Editing a small binder against a GCN5 family acetyltransferase, one candidate at a time

The target is a GCN5 family acetyltransferase from Williamsia, and the sequence used may be one domain of it. Enzymes of this family transfer acetyl groups from acetyl-CoA to other molecules. The binder is a minibinder of 64 residues.

Target sequence: MTWETHPVTPDRFEDFADVINPNRRATHCWCLSHRIRLREIEELGEGSREQAMRRLTEREHPPGVVAYRDGVPVGWCNIGPRSEITRLVNSKLIRPVDDVAVWSIVCVVVRGGHRKQGVAGQVIDGAVEYARRAGAPAVEAYPVDPPGRMDTTMAFVGTRRMFAASGFEVIGETDAVASKMPRLVMRRDLT

Starting binder sequence: SAHDDPRLHRIARYFFGDDYSDADLDAVEAAIREYKRRNGLEDVPVSSFSLDELEDIFVEYEVF

Co-folded model of the target and the binder:
């Protein structure tokens, strides 16, 4: 069993699409909402969501990583410099805790049919390694902390347990909510 | 209600697609209602929020 994780460069767009939109629905969000405002997408017109995501893969810091298990794309993690994630830059609910120029994880997706097989941990670890190679001083995530074993439906923002397993520590709370639970600030120091 | 405010429809369309359902629209409204509840803003009309604020509230108060 071989795990690989790679930034979503343009040549990996179809692999990313296999994870997040396997049925190729034209109106799928493409995980864009973290980086492109509603008004911006409306100005680009119909059918532009895929094209907008493809353009993001061409940037210096592609907007995330794709995890592969034995060459099959199975996971996606939306990560990049916090300063490049428009939603976070403008958020009144998820504010910076300090002046560290962190990279932020805003979404974790496990491909349908591949859940409970360690994919989330692998794609998070790969996202951290991407950030480390790019020189990030730390990575942040903003998960919830559900009680018990009910955490499998939280794949998008993740859970405290998921990020703790990848070496993240709780350093605060946000004013944001998911599944009616407060979202935490968890950080992994890379220095 | 959510069904009367065109801005909530634009949000639902962006996040759920052009064929968004009434349940999708209810999810947008639920996020805004939860935000207002947690912040003591029950008496503040949705019209007092900008589209950008409503968009951010939905993303950060999603009920999934």

Nothing here was tested at the bench: the structures and the effects on binding all come from computation.

In the starting model, the binder met the target mainly through its first and third helices and its C-terminal tail. On helix 1, Tyr14 lay against target residues Ser33, Leu38 and Ile41, while Arg10 formed a salt bridge with target Glu42. Helix 3 carried a row of acids, Asp52, Glu55 and Asp56, facing target arginines Arg37, Arg39 and Arg87. Further along, Glu60 and Tyr61 reached the stretch around target Ser91, Leu93 and Val177, and the tail ran beside target Ser179. Each candidate below changed the template, meaning the best design so far.

The first candidate combined three edits, Y14V, E53D and Y61I. It was predicted to bind far more weakly, so the template stayed as it was. Tyr14 had also hydrogen-bonded to the backbone of target Ile36, and Tyr61 had touched target Leu93 and Val177 and bonded to the backbone of Asp175. Glu53 had no steady contact. The model could not place the new binder reliably. Valine and isoleucine lack the tyrosine hydroxyl and ring, which may have mattered, but the three edits cannot be separated.

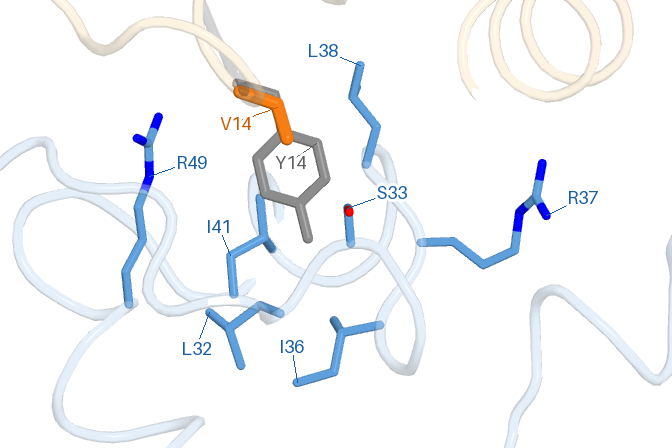
Close-up of Y14V laid onto the template's pose, with the old side chain in gray, the new one in orange and target residues including Ser33, Leu38 and Ile41 in blue. The close-ups each come from a single predicted structure, whose polar contacts are dashed; the text follows the consensus of the predictions, so the two can differ.

The second candidate carried R13Q, Y61F and F64Y. The calculation put it about level with the template, which was kept. On helix 1, Arg13 had only grazed target Arg49, whereas Gln13 hydrogen-bonded to target Thr27. Phe61 lost the bond to the Asp175 backbone and kept only light contact with target Lys92 and Leu93. In the tail, Tyr64 gained contact with target Ala178. The whole pose shifted, and Glu55 lost its salt bridge with target Arg37, so gains and losses may have cancelled.

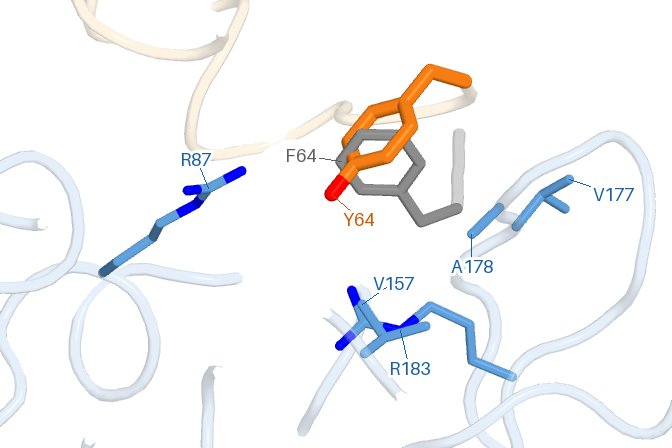
Close-up of F64Y with the old binder laid onto the new pose, near target residues Val177, Ala178 and Arg183.

The third candidate made a single edit, V59F, on helix 3. Predicted affinity neither rose nor fell appreciably, and the template was retained. Val59 had rested on target Arg87 alone; the larger Phe59 kept that contact and added target Ser33 and His34. Elsewhere, binder Ile11 lost its contact with target Leu38, and binder Arg10 came near target Arg39, which has the same charge. Those changes may have offset the wider contact.

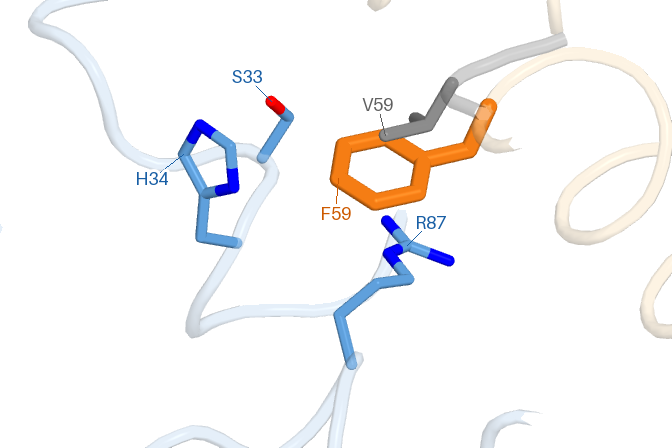
Close-up of V59F beside target residues Ser33, His34 and Arg87.

Next came Y14R, alone. This edit was strongly disfavored by the calculation, and the template did not change. Tyr14 had sat on helix 1 against target Ser33, Leu38 and Ile41, and no dependable placement emerged once arginine took over. A likely reason is that a charged side chain suits this largely greasy patch poorly.

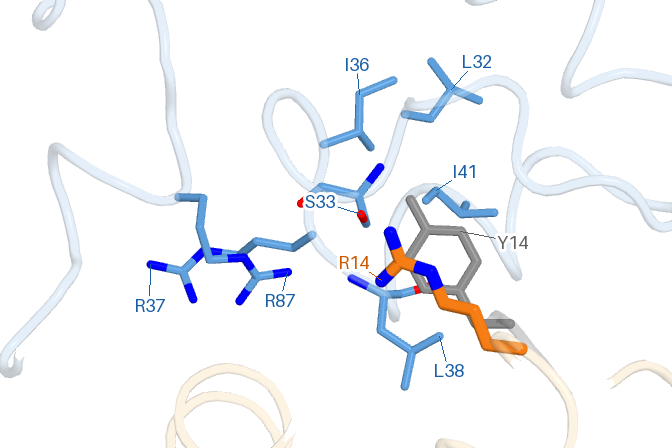
Close-up of Y14R among target residues Ser33, Leu38 and Ile41.

The fifth candidate joined D18Q, R38K and L51M. It was predicted to impair binding severely, leaving the template in place. Asp18, in a loop, had touched target Thr27; Arg38, on helix 2, had met target Val177 and hydrogen-bonded to the backbone of Lys180; Leu51, on helix 3, had lain against target Arg39. None of the replacements could be placed with confidence. Lysine keeps the charge of arginine and methionine stays nonpolar, so the contacts do not show which edit did the harm.

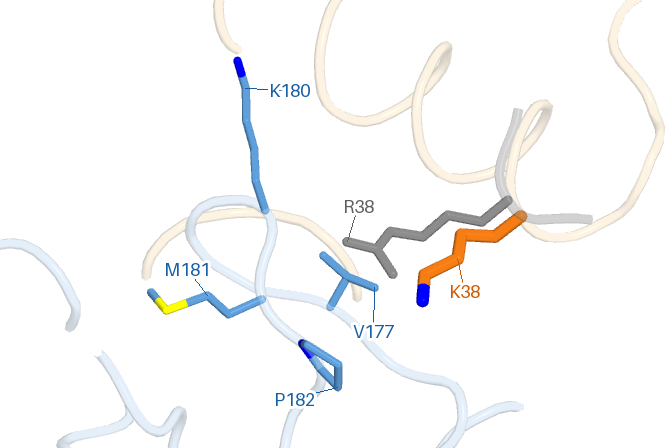
Close-up of R38K near target residues Val177 and Lys180.

The sixth candidate tested E55P by itself. Predicted affinity fell sharply, and the template stood. Glu55, on helix 3, had formed salt bridges with target Arg37 and Arg87 and hydrogen-bonded to the backbone of target Leu38. The model gave no trustworthy position for Pro55. Proline has no charge to offer the two arginines, which probably explains at least part of the loss.

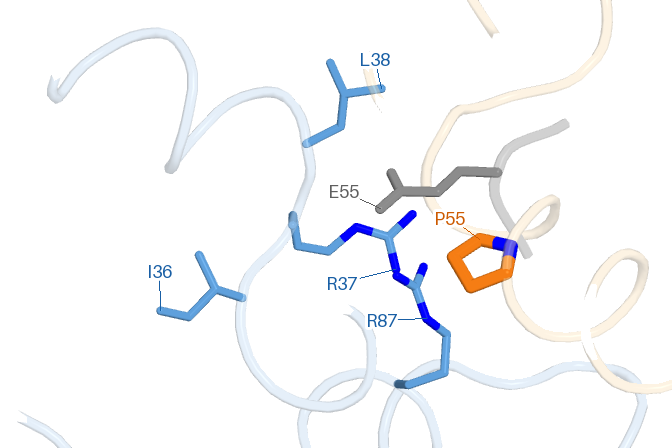
Close-up of E55P laid onto the template's pose, near target residues Arg37, Leu38 and Arg87.

The seventh candidate returned to helix 1 with Y14W alone. It was predicted to improve binding and became the new template. Trp14 gave up the hydrogen bond to the Ile36 backbone but held on to target Ser33, Leu38 and Ile41 and also reached Leu32 and Arg49. Binder Leu51 moved onto target Leu38 as Ile11 left it. The larger aromatic surface probably outweighed the lost hydrogen bond.

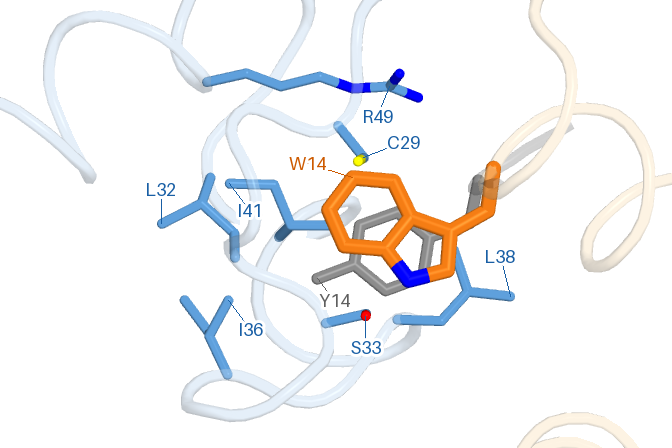
Close-up of Y14W among target residues Leu32, Ser33, Leu38, Ile41 and Arg49.

The eighth candidate built on Trp14 with E55D, V59F and V63L. The set was favored by the calculation, so all three edits were carried forward. Asp55, shorter than glutamate, kept its hydrogen bond to the Leu38 backbone and its salt bridge with target Arg87, but lost the one with Arg37. Phe59 again spanned target Ser33, His34 and Arg87. In the tail, Leu63 lay against target Ala178, and its backbone bonded to that of Ser179. Phe64 also gained target Leu93 and Val177. Added nonpolar contact may have helped, though V59F alone had made no clear difference and the credit cannot be divided.

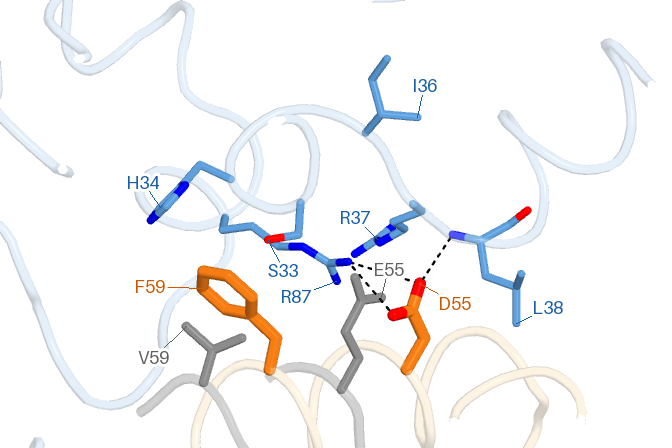
Close-up of E55D and V59F with target residues Ser33, His34, Leu38 and Arg87.

The ninth candidate combined W14R, A23P and D55E. It was predicted to bind far more weakly, and the template was kept. Trp14 had covered target Leu32, Ser33, Leu38, Ile41 and Arg49; Ala23, on helix 2, had no steady contact; Asp55 had paired with target Arg87. The new pose was not reliable. Arginine had already failed alone at position 14, so its charge is a plausible cause, but the other two edits were not isolated.

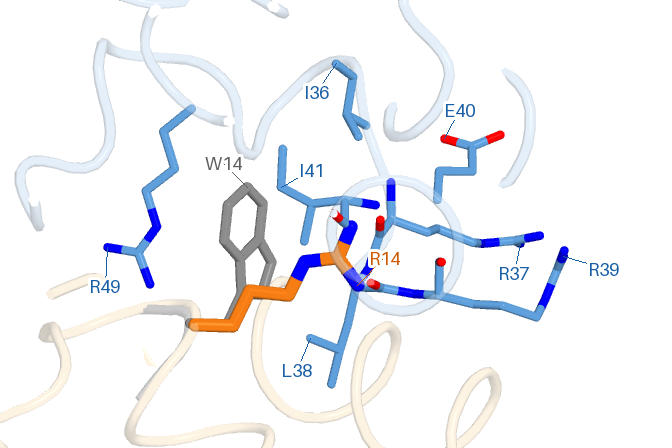
Close-up of W14R laid onto the template's pose, near target residues Leu38, Ile41 and Arg49.

The tenth candidate changed only the first residue, S1R. Binding was predicted to be weaker, and the template remained. Neither Ser1 nor Arg1 had a steady contact with the target. Binder Asp52 gained a salt bridge with target Arg37, yet Leu63 lost target Ala178, and Phe64 lost Leu93 and Val177. The contacts do not explain how an edit at residue 1 led to those changes.

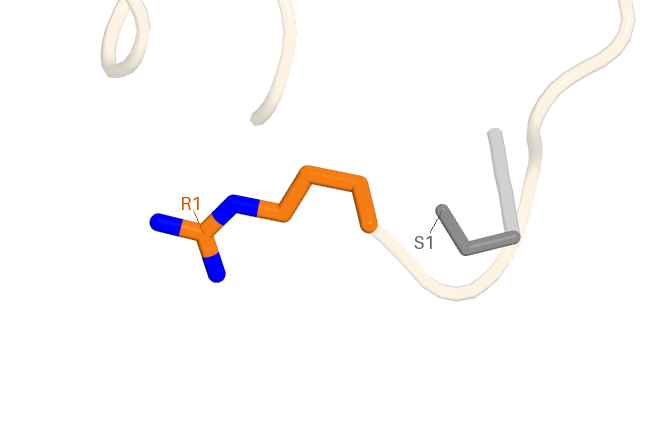
Close-up of S1R with the old binder laid onto the new pose, where no target residue lies close enough to be drawn.

The eleventh candidate brought I11V, D56W and E62Y together. It was predicted to bind more tightly and became the template. Val11, on helix 1, rested on target Leu38, which Ile11 had only skimmed. On helix 3, Asp56 gave up salt bridges with target Arg37 and Arg87, while Trp56 lay against target Lys92 and hydrogen-bonded to the backbone of Asn90. Residue 62 had no steady contact before or after. The broad tryptophan surface may have made up for the lost charge, though its share was not isolated.

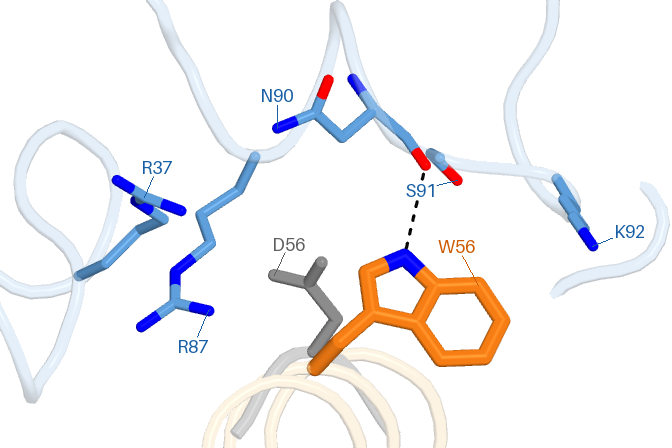
Close-up of D56W near target residues Arg87, Asn90 and Lys92.

The twelfth candidate carried L51Q, F59L and E60F, all on helix 3. The calculation disfavored it heavily, and the template held. Leu51 had touched target Leu38, Phe59 had covered Ser33, His34 and Arg87, and Glu60 had hydrogen-bonded to Ser91 and to the Lys92 backbone. The replacements had no dependable pose. Phenylalanine cannot make the polar bonds of Glu60, one possible cause among three edits.

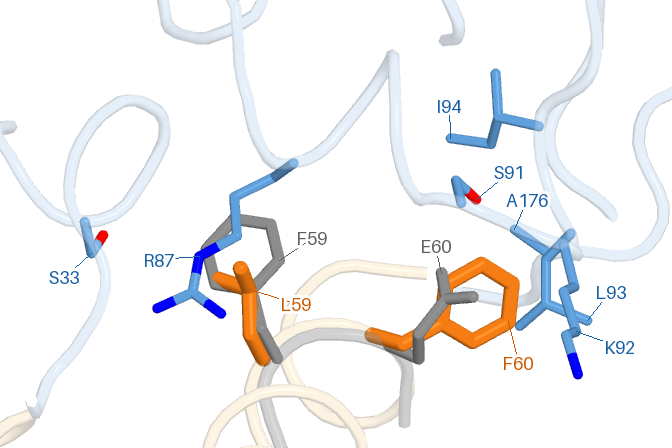
Close-up of E60F and F59L laid onto the template's pose, near target residues Ser33, Arg87, Ser91 and Leu93.

The thirteenth candidate was D55T alone. Predicted affinity dropped steeply, so the template was unchanged. Asp55 had bonded to the Leu38 backbone, touched that leucine and formed a salt bridge with target Arg87; Thr55 could not be placed reliably. Threonine is polar but uncharged, so losing the pairing with Arg87 probably mattered.

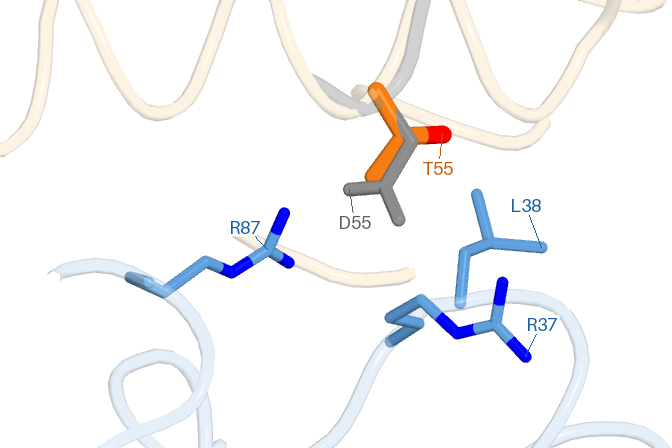
Close-up of D55T laid onto the template's pose, with target residues Arg37, Leu38 and Arg87.

The next candidate joined R38Y, Y61R and L63P. It was predicted to bind much more weakly, and the template stayed. Arg38 had made only slight contact with target Asp175 and Val177, Tyr61 had lain on Leu93, and Leu63 had met Ala178 and Ser179. No reliable pose was found. Arginine at 61 puts charge against a nonpolar leucine, a possible but unisolated cause.

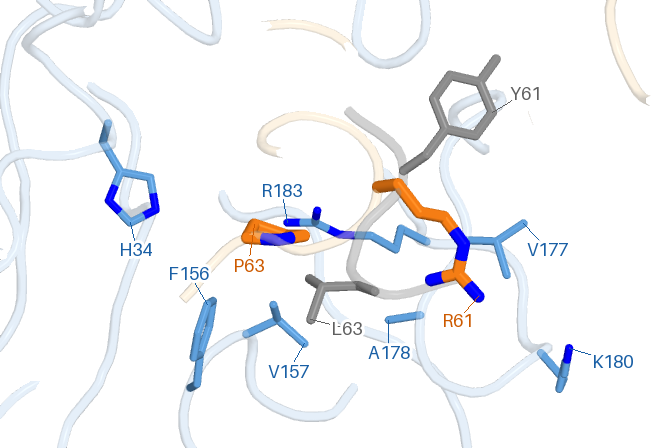
Close-up of L63P and Y61R laid onto the template's pose, near target residues Val177, Ala178 and Lys180.

Another candidate combined L51A, E60D and L63F. Binding was again predicted to be far weaker, and the template was kept. Leu51 had touched target Leu38, Glu60 had bonded to Ser91 and the Lys92 backbone, and Leu63 had rested on Ala178. The model offered no trustworthy placement. Alanine and aspartate are shorter than the residues they replaced and may have reached less well, but the edits were not separated.

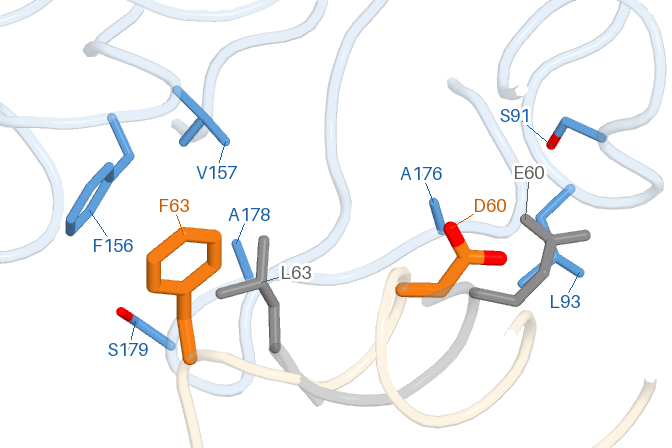
Close-up of L63F and E60D near target residues Ser91, Leu93, Ala178 and Ser179.

The sixteenth candidate carried L51Q, D55G and E60H. It was predicted to impair binding greatly, so the template was not replaced. The binder took up a different pose: Gln51 had no steady contact, Gly55 only brushed target Phe156, and His60 lay against Cys29 and hydrogen-bonded to Ser33. Glycine has no side chain to pair with Arg87, which may have contributed.

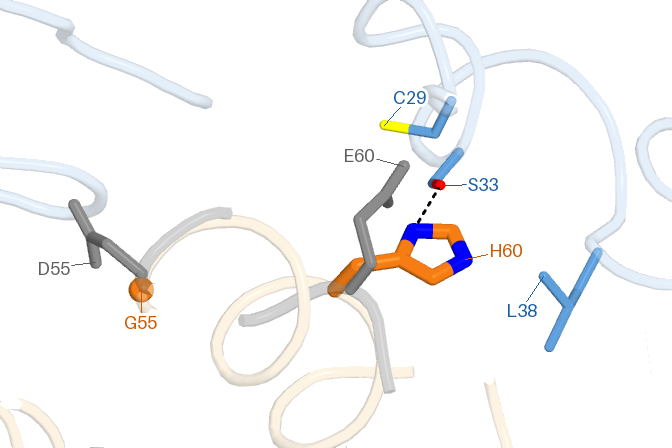
Close-up of E60H and D55G with the old binder laid onto the new pose, near target residues Cys29, Ser33 and Leu38.

The best design overall was therefore the eleventh candidate, predicted to bind far more tightly than the start. It carried I11V, Y14W, E55D, D56W, V59F, E62Y and V63L.

Final binder sequence: SAHDDPRLHRVARWFFGDDYSDADLDAVEAAIREYKRRNGLEDVPVSSFSLDELDWIFFEYYLF

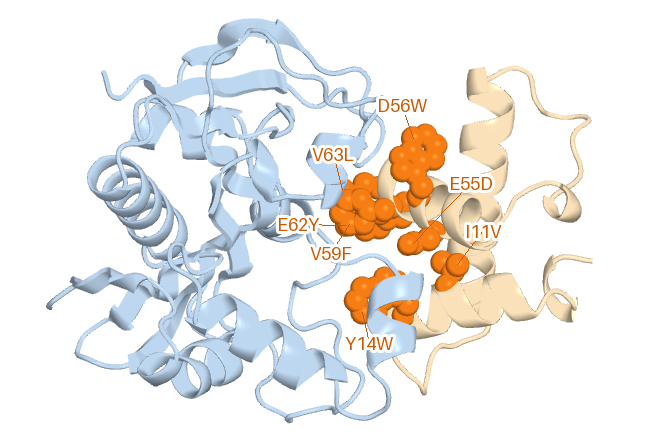
The whole final complex, with the target in pale blue, the binder in pale orange and the side chains that differ from the start as orange spheres.

The predictions favor a binder that sets a broad aromatic residue at position 14 against target Leu32, Ser33, Leu38 and Ile41. Tryptophan did better than tyrosine there, and arginine alone failed badly. Position 55 calls for an acid facing target Arg87: proline and threonine each failed alone, while glutamate and aspartate both appeared in workable designs. Other lessons are less certain, because the edits came in groups. Phenylalanine at 59, tryptophan at 56 and leucine at 63 all belong to the best design, but none was shown to help by itself. Leucine at 51 and glutamate at 60 look worth keeping, since every candidate that replaced either one was predicted to be far worse. An aromatic residue seems the safer choice at 61, where phenylalanine was tolerated in a mixed set. The things to avoid are charge at position 14, loss of the acid at 55 and, more tentatively, arginine at position 1, which lowered predicted affinity without touching the target.